User: The target is the aconitase X swivel domain-containing protein from an unclassified Mesorhizobium, and the chain shown may be only one domain of it.
Target sequence: MISDALPILALEKPINLWGGLDPRDGTITDGGHPQRGQSIAGKVVILPGTHGSSSGVSILIDAVRRGFGPAAIVVRRPDPQIAIASLLARELYGTTLPVKVANADEYSQLEKQRSISVAHLFPSRDQNS
Starting binder, a 63-residue minibinder: MSENLSKEEKEEILLEANKNDLEEQKYAIAKYISEKELDDFVKQYPEQKELVDEIKKKKKKLQ

The two are predicted to dock like this:
Amino acid sequence: MISDALPILALEKPINLWGGLDPRDGTITDGGHPQRGQSIAGKVVILPGTHGSSSGVSILIDAVRRGFGPAAIVVRRPDPQIAIASLLARELYGTTLPVKVANADEYSQLEKQRSISVAHLFPSRDQNS
Amino acid sequence: MSENLSKEEKEEILLEANKNDLEEQKYAIAKYISEKELDDFVKQYPEQKELVDEIKKKKKKLQ
Repeated sequence: MISDALPILALEKPINLWGGLDPRDGTITDGGHPQRGQSIAGKVVILPGTHGSSSGVSILIDAVRRGFGPAAIVVRRPDPQIAIASLLARELYGTTLPVKVANADEYSQLEKQRSISVAHLFPSRDQNS
Repeated sequence: MSENLSKEEKEEILLEANKNDLEEQKYAIAKYISEKELDDFVKQYPEQKELVDEIKKKKKKLQ
């Protein structure tokens, strides 16, 4: 039962994907970020927002393409940079970057959790079964 | 014209548009990603419908 869950990484601050993420291993590199040195790779990332240039979209796509992208991203509101990254990763490289837009209650709960399964995070298509 | 672009050329254009602003990214997607591909994407990720609808509107203006 326990092994199907993925770790949640709840980011304490917004991240500047351009310059604050290393696509070669998924590491947070922003020296001012409290979670610097932690990797997003394979984790369900709770993302409070992005800062900076739209060039960060390409950084995230590169991480995903290399196999060091997150297992999923959870945002509180639609974030067009994250949505575009998900679309382009799929269309250019055939890779998956699931993105959930969580309401306030879901977001708050996920921020406090240690893990969740991807199936639990995205139940809408699987609810028919 | 767009039908003569290789996969690598489309990739280069779409990634280069990310360096500009968000609207240029959306217009590049509208130009080089098909409506079928957008429909398939939103089937998998229904939460992204707002982005896809916006891109489809831009496609209509480009044609």
Every structure and binding outcome here is computed, a prediction resting on a modelled interface score and not on a measurement. The first step takes the starting design as the current lead and joins two mutations, N18I + D21Y. N18 is in the binder's helix 1 and D21 in the loop after it. How does the pair fare?

Expert: It scores far below the current lead, which stays as it is. In the lead, the binder's N18 hydrogen-bonds with the target's S54, S55 and S58 and touches V57, while D21 only grazes S54. The variant has no reliably modelled pose, so its new contacts can't be read. Perhaps two bulky side chains in place of polar ones suit this serine-rich patch poorly, but the step can't say which mutation matters more.

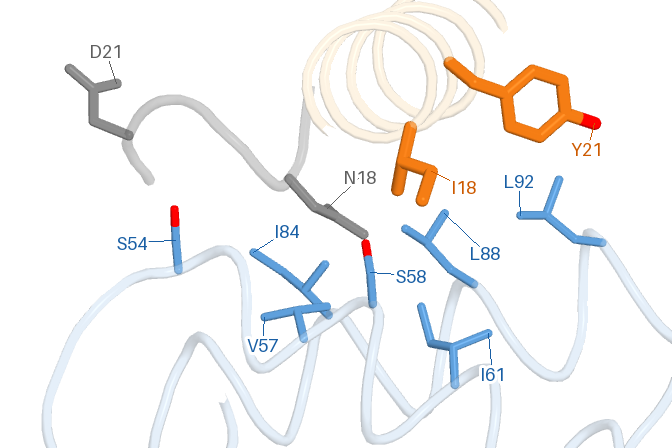
N18I + D21Y laid onto the earlier design's pose, with the old side chains gray, the new ones orange and target residues including S54, V57 and S58 blue. Throughout, dashed lines are the polar contacts of just the one model drawn; the text counts only contacts that most of the models share.

User: What about N18A alone, at the same helix 1 position?

Expert: N18A is predicted to bind far more tightly, and it becomes the current lead. A18 keeps a backbone-to-backbone hydrogen bond, now with the target's S58, and rests against that residue. Nearby, the binder's K19 and L22 gain backbone hydrogen bonds to S55 and S54, and Q25 now touches V57 instead of I84. E11 loses its contacts with Y93. A likely reading is that a small side chain suits this spot better than a larger polar one.

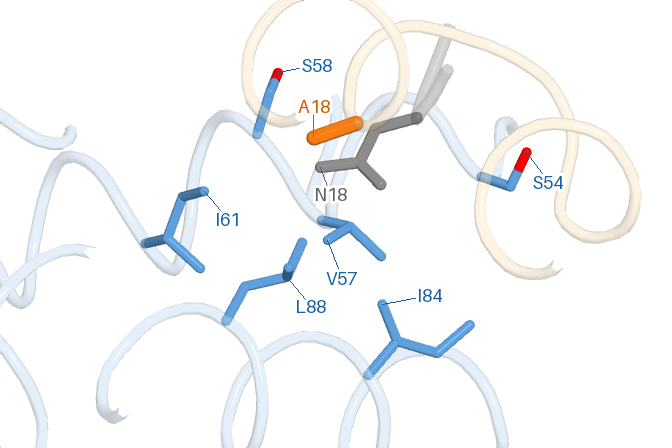
N18A beside the target's S54, V57, S58 and I84.

User: Next is N20R, in the loop between the binder's helices 1 and 2. Does it help?

Expert: No, it is predicted to bind far more weakly, so the N18A design remains the lead. Yet the listed contact is the same before and after: the backbone of residue 20 hydrogen-bonds to the target's S54. R20 is longer and positively charged, but the contacts don't show why that should cost so much.

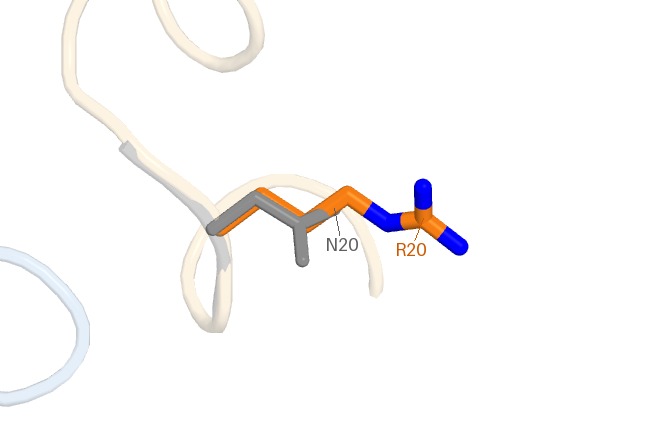
N20R in the binder's first interhelix loop, with no target residue close enough to be drawn.

User: Q44E changes a residue in helix 3 of the binder. What happens there?

Expert: The score is level with the current lead, and the mutation isn't carried forward. Q44 hydrogen-bonds to the target's R90, while E44 forms a salt bridge with the same arginine. The opposite charges suit each other, but the neutral side chain already has a polar partner in R90, which may be why the swap adds little.

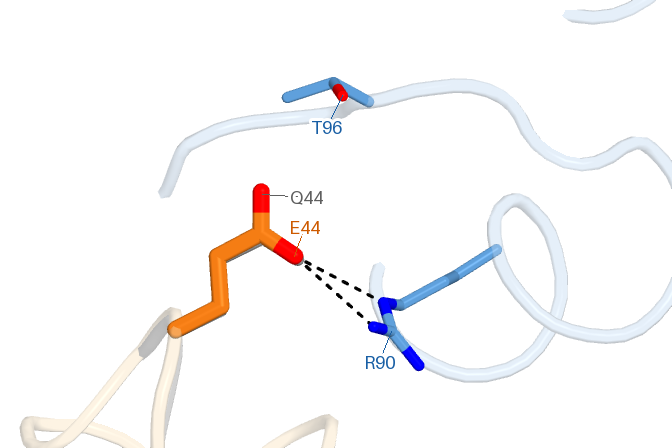
Q44E facing the target's R90, with T96 nearby.

User: And if Q44E is joined by S2P, near the binder's N-terminus?

Expert: Again there is no real change in the predicted score, and the lead stands. Position 2 has no steady contact with the target either as serine or as proline, so little effect would be expected from it. E44 makes the same salt bridge with R90 as before.

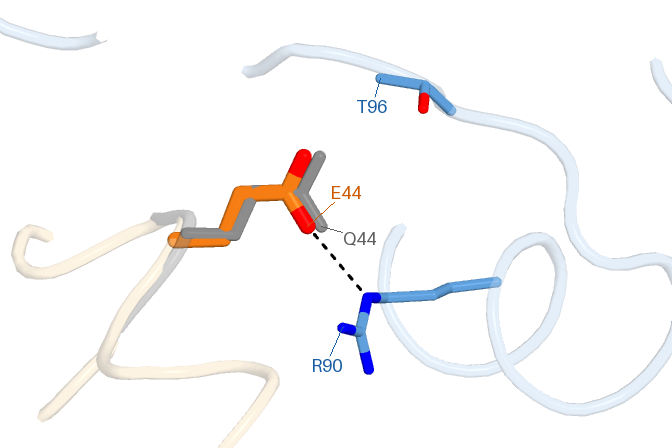
Q44E, from the step that also carries S2P, near the target's R90 and T96.

User: The next step pairs I33V + Y45N. I33 lies in the loop between helices 2 and 3, Y45 in the loop after helix 3. Where does that land?

Expert: Above the current lead, by a clear margin, so both mutations are carried forward. V33 still rests against the target's E91, as I33 did. Y45 lay against P98, whereas N45 has only a light touch on S86, L97 and P98. Elsewhere, Q25 regains contact with I84 and I29 loses it. These contacts don't explain the gain, and since the mutations came together, neither can be given the credit.

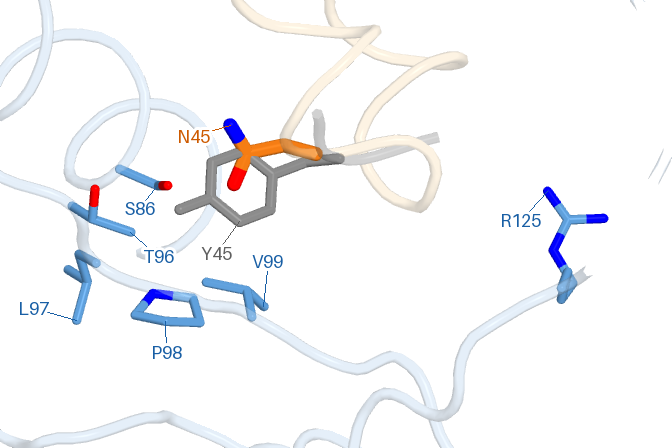
Y45N, from the step that also carries I33V, near the target's S86, L97 and P98.

User: With V33 and N45 now in the lead, L22Q + Q48L comes next. L22 is in helix 2 and Q48 in the loop before helix 4. Does the exchange pay?

Expert: It comes out about even, and the lead is unchanged. L22 had a backbone hydrogen bond to the target's S54 and touched S54, P80 and Q81; Q22 touches only I84. Meanwhile L48 reaches P78, A83 and V101, where Q48 met A83 alone. K10 also gains a salt bridge with E91, while E37 loses its contact there. Greasy contact lost at one position and gained at the other may roughly cancel.

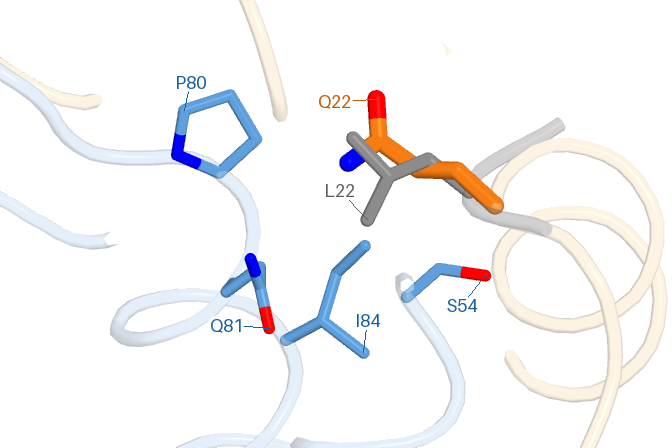
L22Q, from the step that also carries Q48L, near the target's S54, P80, Q81 and I84.

User: E50D shortens an acidic side chain in helix 4. Is that felt?

Expert: Hardly: its score matches the current lead's, which is kept. E50 merely brushes the target's P78, and D50 has no steady contact at all. The charge is unchanged and there was little contact to lose, which fits the flat result.

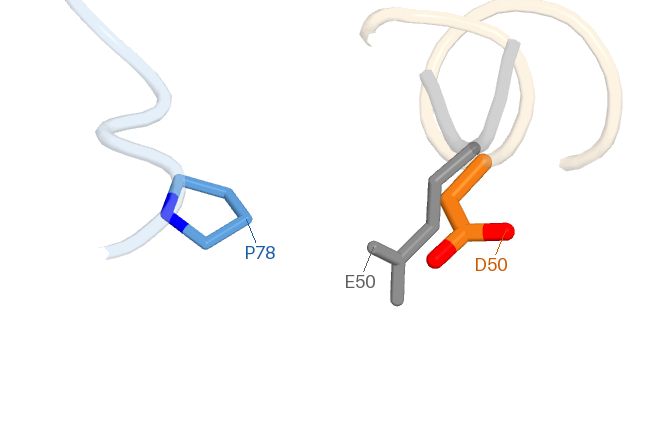
E50D near the target's P78.

User: D21S removes a negative charge from the loop after helix 1. What does that do?

Expert: Nothing much by prediction, and the lead doesn't change. Both D21 and S21 just graze the target's S54. The charge at this position seems to matter little, as one might expect where contact is so slight.

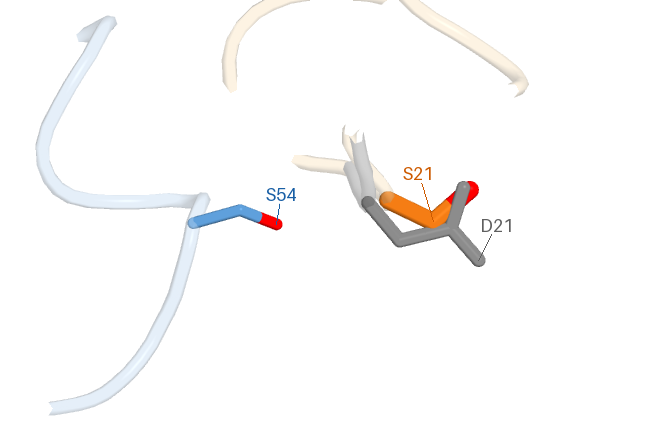
D21S near the target's S54.

User: Now V33N, which puts a polar side chain in the loop between helices 2 and 3. Better or worse?

Expert: Far worse, according to the predicted score, and V33 stays in the lead. N33 still touches the target's E91 and even gains a hydrogen bond to it. Against that, E37 loses its contact with E91 and F41 its contact with R90. The added hydrogen bond evidently doesn't make up for the change, and the position may simply prefer a nonpolar side chain.

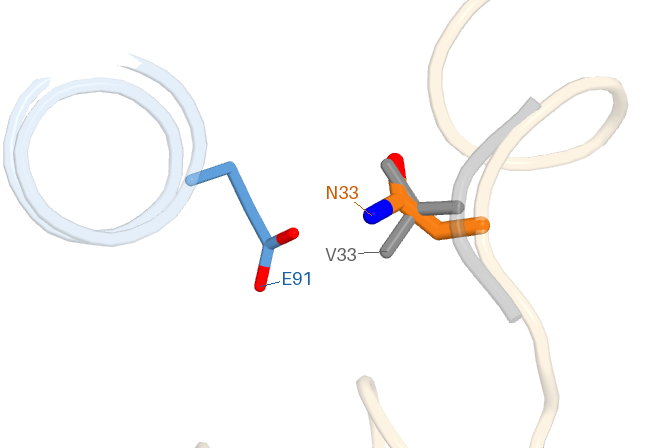
V33N facing the target's E91.

User: L14P + A18S places both mutations in helix 1. How does it compare?

Expert: This pair is predicted to bind far more weakly, and the lead holds. L14 touches the target's L88 and L92, but P14 keeps only L92. S18 still touches S58 without the backbone hydrogen bond A18 had. The whole pose shifts as well, with E11 losing L92 and K26 losing I84. Proline usually disturbs a helix, so it is a plausible culprit, though the step doesn't separate it from A18S.

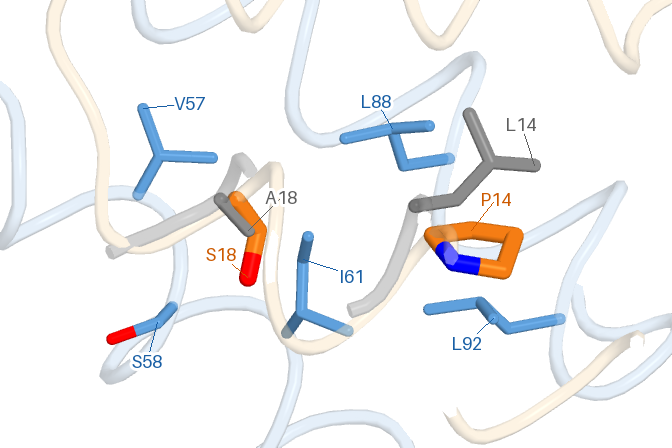
L14P + A18S near the target's V57, S58, L88 and L92.

User: Q25N trims a polar side chain in helix 2. Is the shorter version enough?

Expert: Apparently not, since it scores far below the current lead, which stays. Q25's side chain hydrogen-bonds to the backbone of the target's S54, and it also touches V57 and I84. N25 keeps only I84. Both residues carry the same kind of polar group, so the likely problem is length.

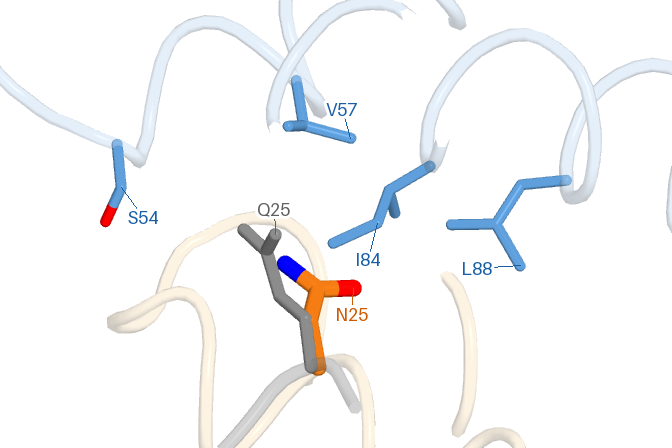
Q25N near the target's S54, V57 and I84.

User: E11K reverses a charge in helix 1. Does the target care?

Expert: Not noticeably. The predicted score is about the same, and the lead keeps E11. Either side chain rests against the target's L92, an uncharged residue, which may be why reversing the charge has so little effect.

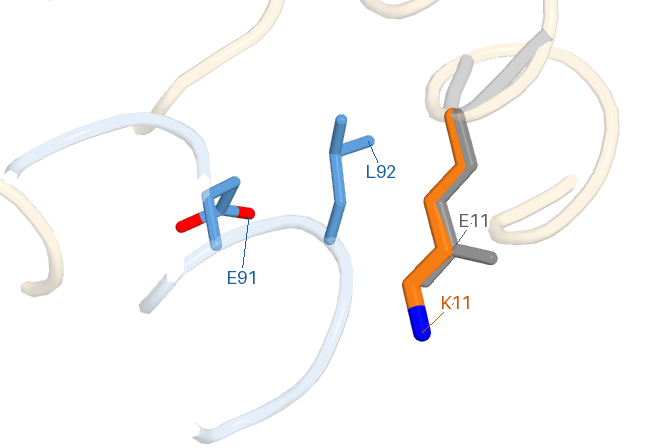
E11K near the target's E91 and L92.

User: V33N returns, now with E47V in the loop between helices 3 and 4. What is the result?

Expert: It falls far below the current lead, so neither mutation is kept. In the lead, V33 touches the target's E91, while E47 touches K100 and hydrogen-bonds to the backbone of V101. The variant has no trustworthy pose to compare. V33N was already far worse alone, so how much E47V adds is unknown, although it does remove a negative charge from beside a lysine.

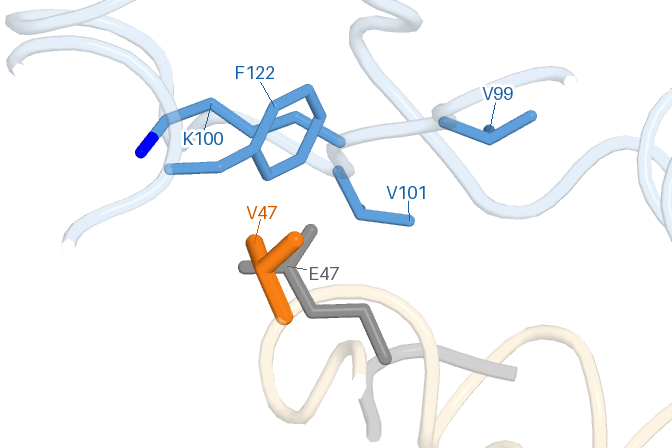
E47V, from the step that also carries V33N, near the target's V99, K100 and V101.

User: A18F + E37W brings in two large aromatics, one in helix 1 and one in helix 3. Do they find a place?

Expert: The prediction says no: the pair scores far below the lead, which is retained. A18 sits against the target's S58 and shares a backbone hydrogen bond with it. E37 touches E91 despite their like charges. No dependable pose emerges for the variant, so its contacts can't be described. Bulk at position 18 is a reasonable suspect, but E37W might also contribute.

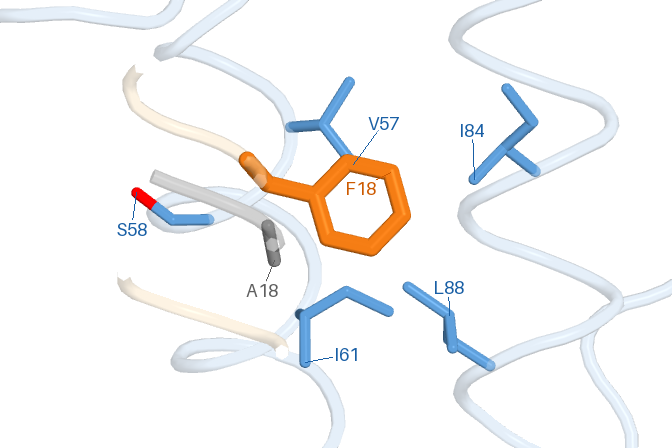
A18F, from the step that also carries E37W, near the target's V57, S58, I84 and L88.

User: S6T is a small change near the N-terminus, before helix 1. Any effect?

Expert: None to speak of in the predicted score, and the lead remains. Neither S6 nor T6 makes steady contact with the target, and the two side chains are chemically alike, so a flat outcome is unsurprising.

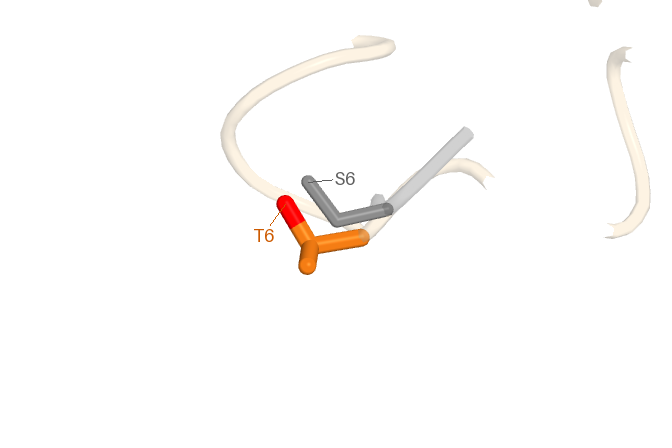
S6T near the binder's N-terminus, with no target residue close enough to be drawn.

User: L14I + E50K joins a subtle change in helix 1 to a charge reversal in helix 4. Which way does it go?

Expert: Down: it is predicted to bind more weakly, though not drastically so, and the lead is kept. I14 touches the same target residues as L14, L88 and L92. K50 has no steady contact, where E50 only skimmed P78. K10 gains a salt bridge with E91 and E11 a hydrogen bond to Y93, but L22, K26 and E37 each lose a contact. The contacts don't settle the cause, nor which mutation is responsible.

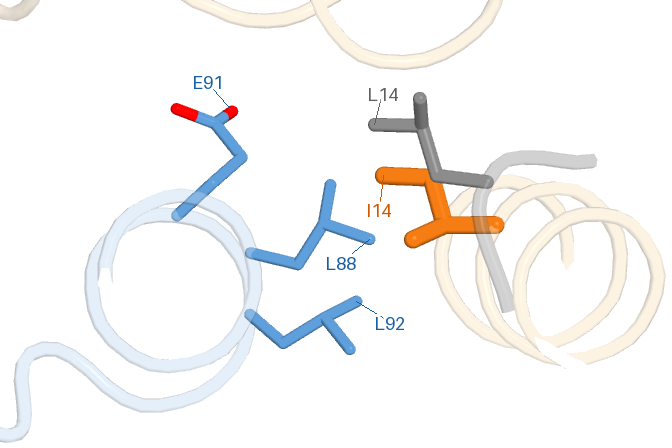
L14I, from the step that also carries E50K, near the target's L88, E91 and L92.

User: I29L + Q48F changes helix 2 and the loop before helix 4. What do the predictions give?

Expert: A score on a par with the current lead, which therefore stands. L29 keeps the target's L87 and L88 and adds I84. F48 spreads over P78, D79, A83, V99 and V101, where Q48 touched only A83. K10 and E37 gain salt bridges with E91 and R90, while L22 loses S54 and Q81 and K26 loses I84. Those losses may offset the wider contact.

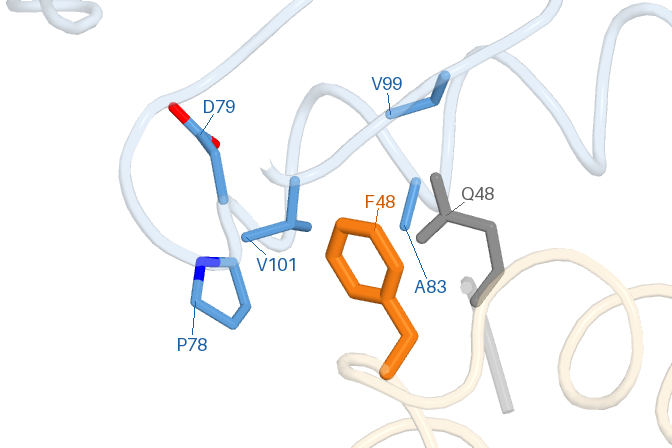
Q48F, from the step that also carries I29L, near the target's P78, D79, A83, V99 and V101.

User: Which design is best overall, then?

Expert: The best is the design with N18A, I33V and Y45N, predicted to bind far more tightly than the start.
Final sequence: MSENLSKEEKEEILLEAAKNDLEEQKYAIAKYVSEKELDDFVKQNPEQKELVDEIKKKKKKLQ

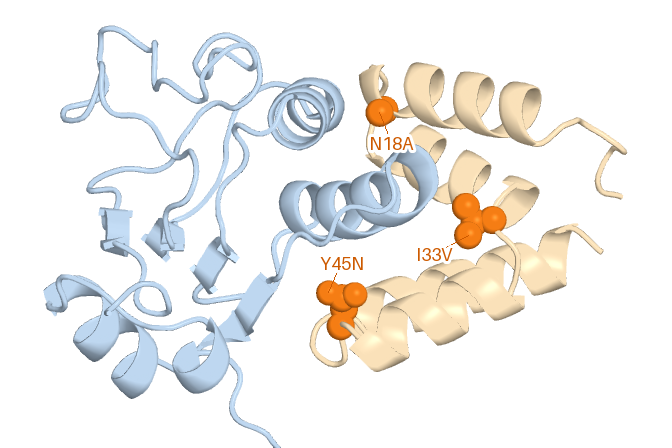
The whole final complex, with the target pale blue, the binder pale orange and the side chains that differ from the start as orange spheres.

User: So what does this target want from a binder?

Expert: The predictions favor a small residue at position 18, beside the target's S54, S55 and S58. Alanine is the clear gain there. The steps with isoleucine, serine or phenylalanine all scored far lower, but each carried a second mutation. Next to it, Q25 should stay: its side chain reaches the backbone of S54, and asparagine loses that bond. N20 is also best left alone, since arginine fared badly for reasons the contacts don't reveal.

The greasy stretch formed by the target's I84, L87, L88 and L92 calls for nonpolar side chains, supplied by L14, L15, I29 and F41. Proline at 14 is a poor bet within a helix, though it was tried only alongside A18S. Leucine at 29 looks tolerable, in company with Q48F.

Near E91, position 33 favors a nonpolar residue such as valine, and asparagine is one to avoid even though it can hydrogen-bond there. At 44, either glutamine or glutamate can partner R90. E47 suits K100 and the backbone of V101, so keeping it is sensible, though its replacement was never tested alone.

Positions 2, 6, 11 and 21 look forgiving of the modest changes tried, as does 50 for aspartate. Position 48 accepted larger nonpolar side chains, without a predicted gain, in paired steps. More contacts, or an extra salt bridge, did not by themselves raise the predicted score.